Biochemist: Which surface does the minibinder cover on its target, an SCF E3 ubiquitin ligase subunit from Neocallimastigaceae?

The target is: MAEVIKVSLESSDGKIFNIDKDVAIKSQLINNMLEDVEETENESIPLPNVTGEILEKVIEYCQHHRGDNFDEYEYDDEESKDNWDQEYLESFSTKEQLFDTALAANYMDIKTLLNLTCRHIADNIRGKTAEEIRDYFNIPYPEGEGNE

The starting binder is: MSEEDRNRAIRLAVDALVDSLEPTFTDDELRRGRPEFMRTLREAVDPDRPASAEDIKRALRRGLDLLDALAAAR

Computed backbone of the complex, before any changes:
């Protein structure tokens, strides 16, 4: 009789997420951790570089894509993405949330999510002037530089 | 993921930056700016250290400031 195996993830700010193992191992980082440590239902996996807010976004992505083979990801395949990915990208409330999700994908080794978020960042940059890029990222000019 | 996979992801953003900056900066300036964007972004996304959106902004700022300084020196 097969039971769904759960794993618990702990964010940097202490939030606990109890999720299906097959969802969690979409992260290669978590997959590697589980291979080195035998499963325990009472022990959480700490993720010190990811806040609960961002971890929720990452889990949402992995939950939706749980049936996909991330090892066969094609980098040029943007036109074949379902509408969910676009809705997911539009769900970020701030540019910082988008950036933090890309960083979390990098840390957790989820290359499909990393490419999705980096492509979206690139799309947001395309066509902007240097001034508009600084405004988009909230990047100030050097102190003391005149506006001439 | 491999280092090349990570570099490919960074390159998406850097290519968009360089393309968008072409009307503003010379080819010589962009040839210098592109490696700075790549270097600083790779440092910001190093998986062995904590990173945040502020690290990304700092990386982008260094490349943009370099380009502005080169242009001012014309």
């Amino acid at each position: 009789m097969a039971e769904v195996i759960k794993v618990s993830l702990e964010s940097s700010d202490g939030k606990i997420f109890n999720i299906d193992k097959d969802v969690a191992i979409k992260s290669q980082l978590i997959n590697n951790m589980l291979e080195d440590v035998e499963e325990t239902e009472n022990e959480s996996i700490p993720l010190p570089n990811v806040t609960g807010e961002i971890l929720e976004k990452v889990i949402e992505y992995c939950q939706h894509h749980r049936g996909d083979n991330f090892d066969e990801y094609e980098y040029d395949d943007e036109e074949s993405k379902d509408n969910w990915d676009q809705e997911y990208l539009e769900s970020f409330s701030t540019k910082e949330q988008l950036f933090d999700t890309a960083l979390a994908a990098n840390y957790m080794d989820i290359k499909t999510l990393l490419n999705l978020t980096c492509r979206h960042i690139a799309d947001n940059i395309r066509g902007k002037t240097a001034e508009e890029i600084r405004d988009y990222f909230n990047i100030p000019y050097p102190e003391g530089e005149g506006n001439e | 993921m491999s280092e090349e996979d990570r570099n490919r992801a960074i390159r998406l953003a850097v290519d968009a930056l360089v393309d968008s900056l072409e009307p503003t900066f010379t080819d010589d300036e962009l040839r210098r700016g592109r490696p700075e964007f790549m270097r600083t972004l790779r440092e910001a996304v190093d998986p062995d250290r904590p990173a945040s959106a502020e690290d990304i902004k700092r990386a982008l700022r260094r490349g943009l400031d370099l380009l502005d300084a080169l242009a001012a020196a014309r």

Structural biologist: It covers a mostly helical surface near the target's C-terminus, where hydrophobic patches mix with charged side chains. The structures are models, and every binding outcome is predicted from them rather than measured.

Biochemist: The first candidate is L21S. Leu21, in the binder's first helix, rests against target Ala130 and Ile133. Would it bind better or worse than the start?

Structural biologist: Far worse, by prediction, and no reliable bound arrangement emerges. Small, polar serine probably leaves that hydrophobic patch uncovered.

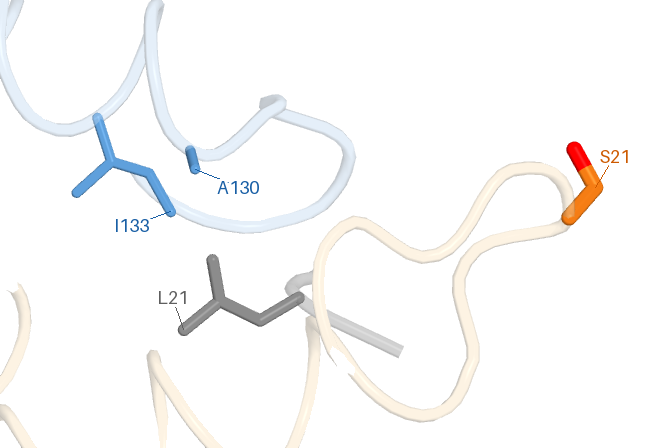
L21S laid onto the earlier design's pose, with the old side chain gray, the new one orange, and target Ala130 and Ile133 blue. Each close-up shows one of several predicted models, with close polar atoms joined by dashes; the discussion ignores those that don't recur across predictions.

Biochemist: In the same helix, Ala16 contacts target Ala122 and Ile125. Is it true that A16T would leave binding unaffected?

Structural biologist: No, predicted binding drops sharply. Threonine only grazes target Ala122, and contacts elsewhere go, including binder Leu12 with target Cys118. The space seems too tight for a branched side chain.

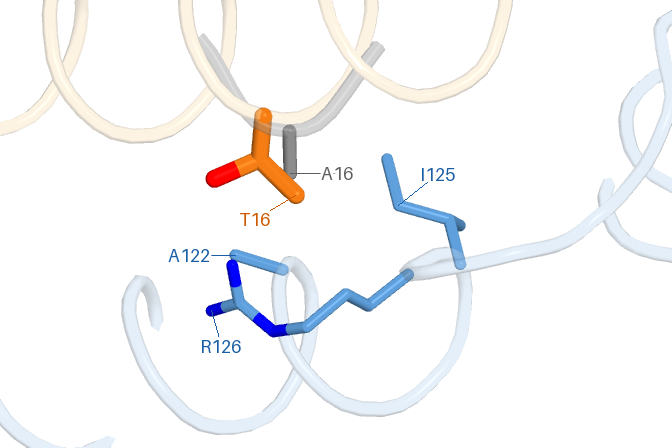
A16T with target Ala122, Ile125 and Arg126.

Biochemist: Lys57, in the binder's third helix, touches target Phe137 and forms a salt bridge with Glu96. Would K57L bind any differently?

Structural biologist: Essentially no differently in the model. Leucine retains the Phe137 contact, suggesting that the salt bridge is dispensable. The start remains the best design so far.

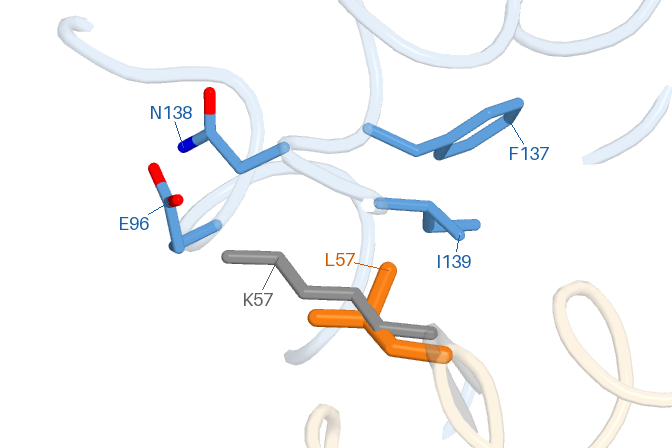
K57L with target Glu96 and Phe137.

Biochemist: Further along, binder Leu64 lies against target Arg134, with a backbone hydrogen bond to it. Would L64F bind better or worse?

Structural biologist: Better, by prediction, so it becomes the best design so far. Phenylalanine reaches target Ile133 and Ile139 as well as Arg134, and its broad ring probably fills this site more completely. Nearby contacts shift too: binder Thr24 now meets target Ala130, while binder Asp65 loses its salt bridge to Arg134.

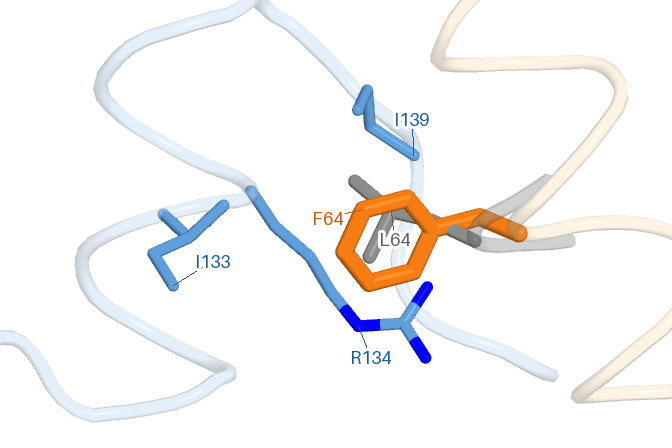
L64F among target Ile133, Arg134 and Ile139.

Biochemist: The binder's N-terminal Met1 touches target Asp109, Lys111 and Leu114. Would M1I leave binding unaffected?

Structural biologist: No, a large drop is predicted. Isoleucine keeps those partners and adds target Asn106, but hydrogen bonds from binder Asp5 to target Tyr75 and binder Arg6 to Asn106 disappear. The site may need methionine's flexible, unbranched shape.

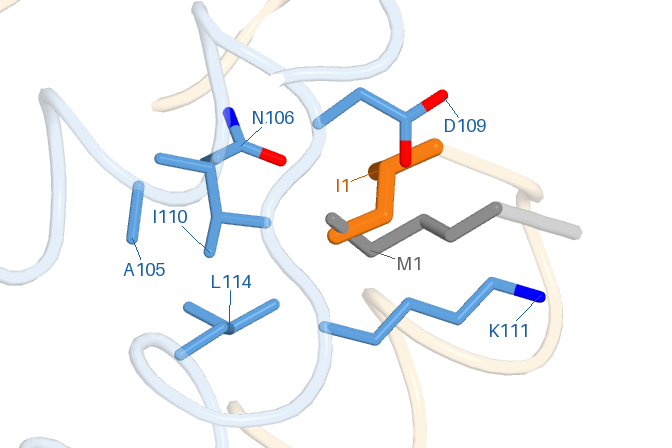
M1I with target Asn106, Asp109, Lys111 and Leu114.

Biochemist: Would M1F, replacing that same methionine, bind any differently from the best design so far?

Structural biologist: Yes, far more weakly in the model. Phenylalanine touches the same target residues as isoleucine, so the contacts don't explain the loss. Perhaps a rigid ring also fits poorly. Met1 stays.

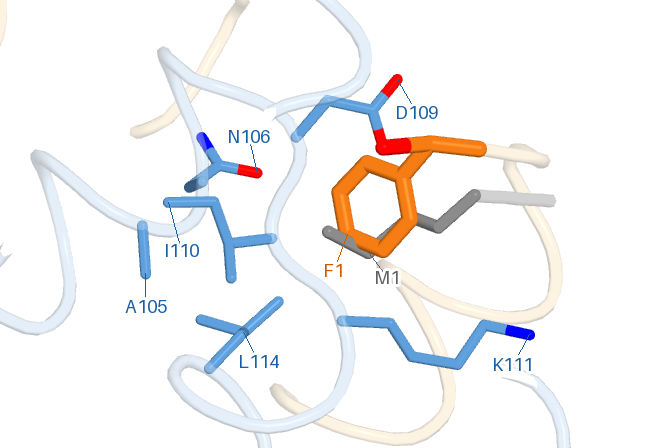
M1F with target Asn106, Asp109, Lys111 and Leu114.

Biochemist: Arg8, in the binder's first helix, leans on target Tyr75. Would the R8E candidate bind better or worse?

Structural biologist: Neither; it is predicted to bind about the same. Glutamate finds no lasting partner, so the tyrosine contact probably contributes little. The change isn't kept.

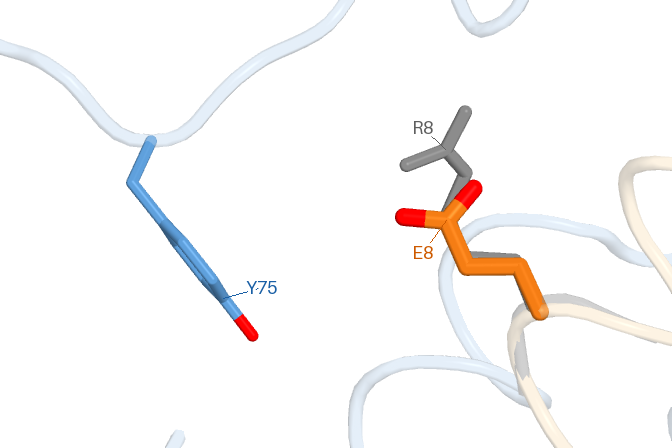
R8E near target Tyr75.

Biochemist: Ser52, in the loop before the binder's third helix, just brushes target Asp100 and Leu103. Is it true that S52W would leave binding unaffected?

Structural biologist: No, predicted binding falls steeply, and the binder's placement becomes uncertain. Tryptophan is probably too bulky for a loop so close to the target.

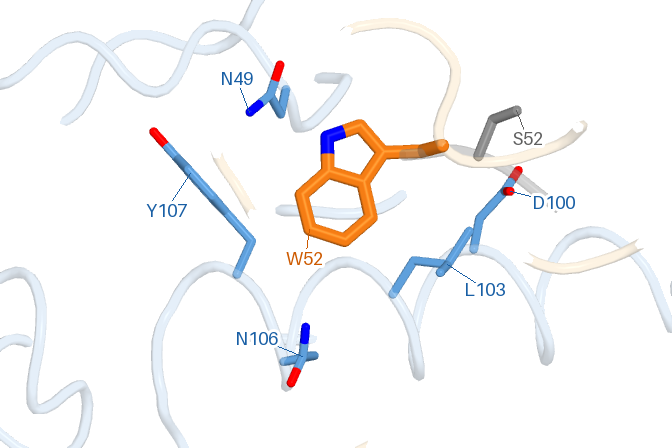
S52W with target Asp100, Leu103, Asn106 and Tyr107.

Biochemist: Asp68, in the binder's third helix, forms a salt bridge with target Arg134 and touches Pro142. Would D68I bind any differently?

Structural biologist: Yes, far more weakly by prediction, with no dependable model of the complex. Isoleucine cannot pair with arginine's positive charge, which likely explains the loss.

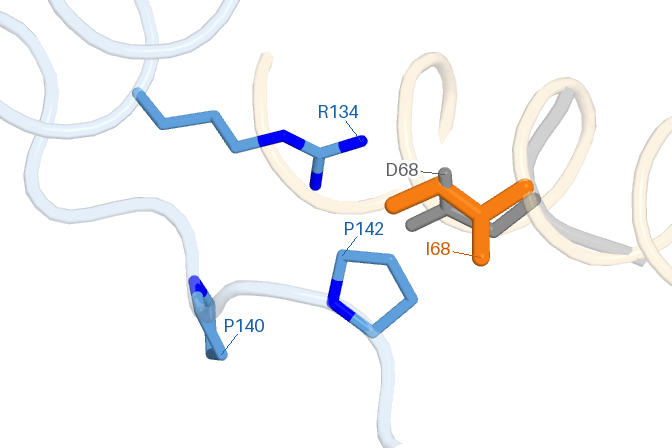
D68I laid onto the earlier design's pose, with target Arg134, Pro140 and Pro142.

Biochemist: Binder Phe64 sits among target Ile133, Arg134 and Ile139. Would F64Y bind better or worse?

Structural biologist: Worse, the model says. Tyrosine keeps those contacts and adds a hydrogen bond to the backbone of target Ala130, but that may not repay the cost of stripping water from its hydroxyl. Phenylalanine stays.

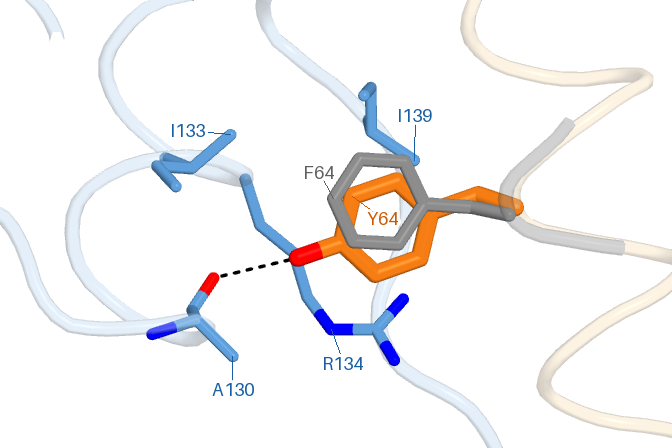
F64Y with target Ala130, Ile133, Arg134 and Ile139.

Biochemist: One helical turn earlier, binder Leu60 contacts target Phe137. Would L60V leave binding unaffected?

Structural biologist: No, predicted binding rises, and L60V joins L64F in the best design so far. Valine touches target Ile139 as well as Phe137, while binder Ile56 and Lys57 gain contact with target Phe99. The shorter side chain may let the helix settle more snugly.

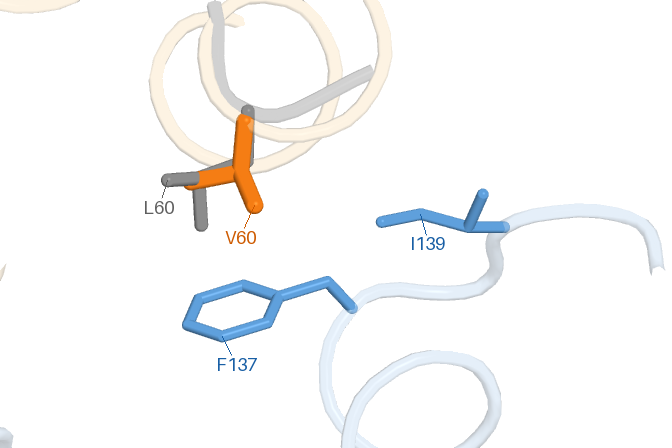
L60V against target Phe137 and Ile139.

Biochemist: Back at binder Ser52, with its faint contact to target Asp100 and Leu103, would S52T bind any differently?

Structural biologist: Essentially no differently, by prediction, so serine stays. Threonine skims the same residues, and the loop apparently has room for an extra methyl group.

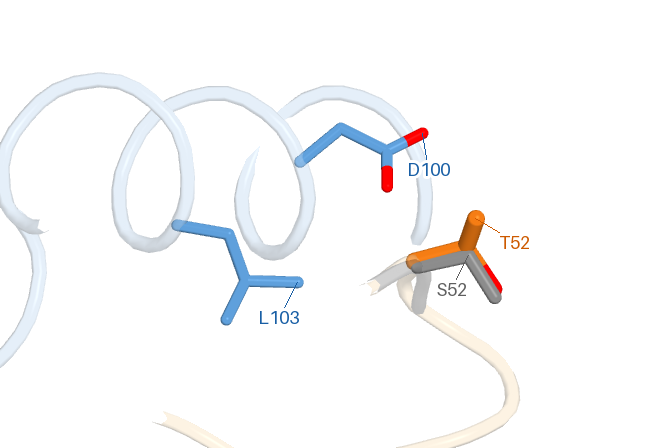
S52T beside target Asp100 and Leu103.

Biochemist: In that loop, binder Arg49 hardly reaches target Asn49. Would R49E bind better or worse?

Structural biologist: Neither; computed binding is about the same. Glutamate's contact is just as marginal, so charge seems unimportant here. Arginine remains.

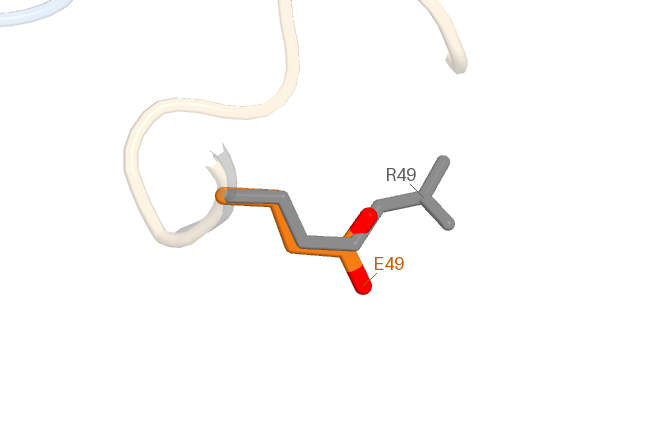
R49E, with no target residue close enough to be drawn.

Biochemist: Thr24, in the binder's first helix, meets target Ala130. Is it true that T24Y would leave binding unaffected?

Structural biologist: Yes, essentially unaffected in the model, and the change is left out. Tyrosine also touches target Thr129, but perhaps too peripherally to help.

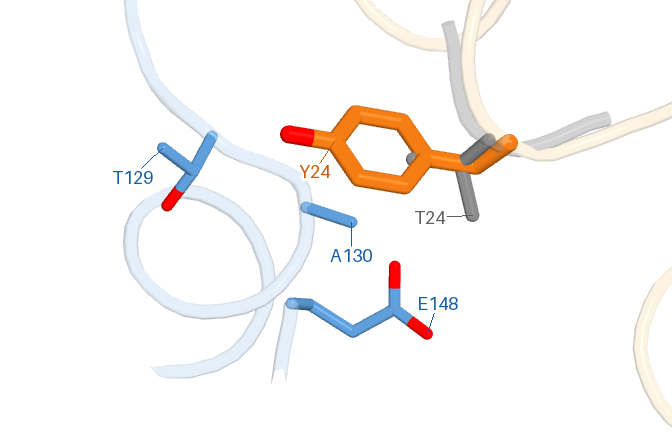
T24Y with target Thr129, Ala130 and Glu148.

Biochemist: Early in that helix, binder Arg6 hydrogen-bonds to target Asn106. Would R6L bind any differently?

Structural biologist: No real difference is predicted, and arginine stays. Leucine only brushes target Asn106 and Leu114. That hydrogen bond therefore seems expendable, and its loss alone is unlikely to explain M1I.

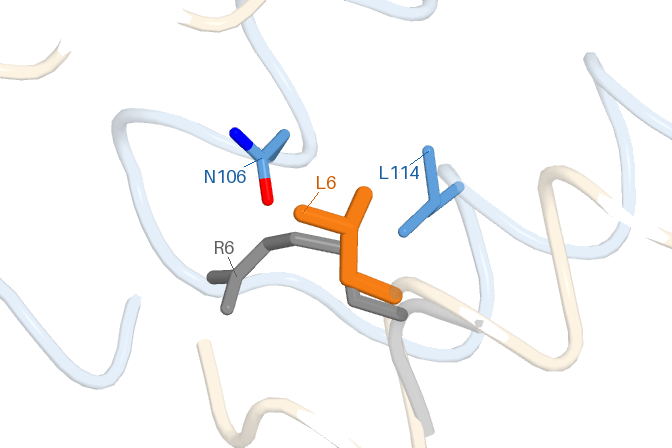
R6L near target Asn106 and Leu114.

Biochemist: Ser20, also in the binder's first helix, hydrogen-bonds to the backbone of target Ile125. Would S20Q bind better or worse?

Structural biologist: Neither; the prediction is about the same, so serine remains. Glutamine bonds to the target backbone at Arg126 and Lys128 and lies against Ile125, Arg126 and Ile133. Losses elsewhere, including binder Val60's contact with target Ile139, may cancel those gains.

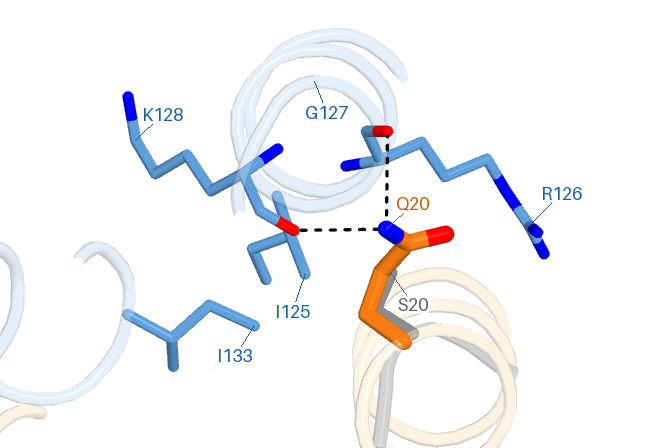
S20Q with target Ile125, Arg126, Lys128 and Ile133.

Biochemist: Which candidate ranks highest overall?

Structural biologist: The one carrying L64F and L60V, which is predicted to bind far better than the start, with a confidently modeled interface.

Its sequence is: MSEEDRNRAIRLAVDALVDSLEPTFTDDELRRGRPEFMRTLREAVDPDRPASAEDIKRAVRRGFDLLDALAAAR

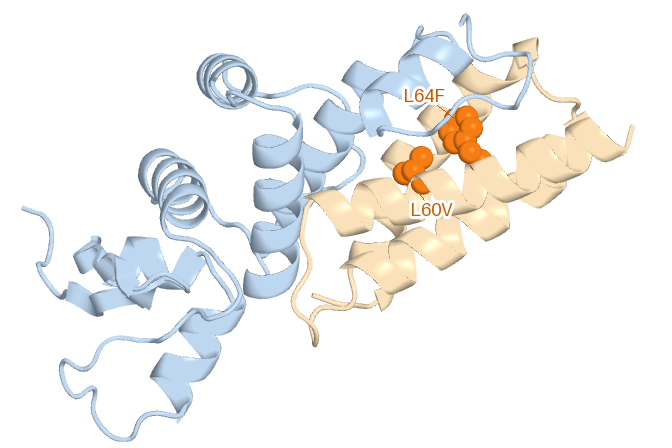
The whole final complex, target pale blue and binder pale orange, with the changed side chains, Val60 and Phe64, as orange spheres.

Biochemist: What does this target want from a binder?

Structural biologist: The predictions favor closely fitted hydrophobic side chains and a well-placed negative charge. On the binder's third helix, that means compact Val60 against target Phe137 and Ile139, aromatic Phe64 among target Ile133, Arg134 and Ile139, and acidic Asp68 paired with Arg134. On its first helix, they favor tiny Ala16 against target Ala122 and Ile125, and hydrophobic Leu21 over target Ala130 and Ile133, with flexible Met1 at the terminus.

They argue against branching or a ring at binder position 1, threonine at 16, a small polar residue at 21, great bulk at 52, a ring hydroxyl at 64, and losing the charge at 68. Binder positions 6, 8, 20, 24, 49 and 57 tolerate the changes tried, but extra contacts or hydrogen bonds do not by themselves ensure stronger predicted binding.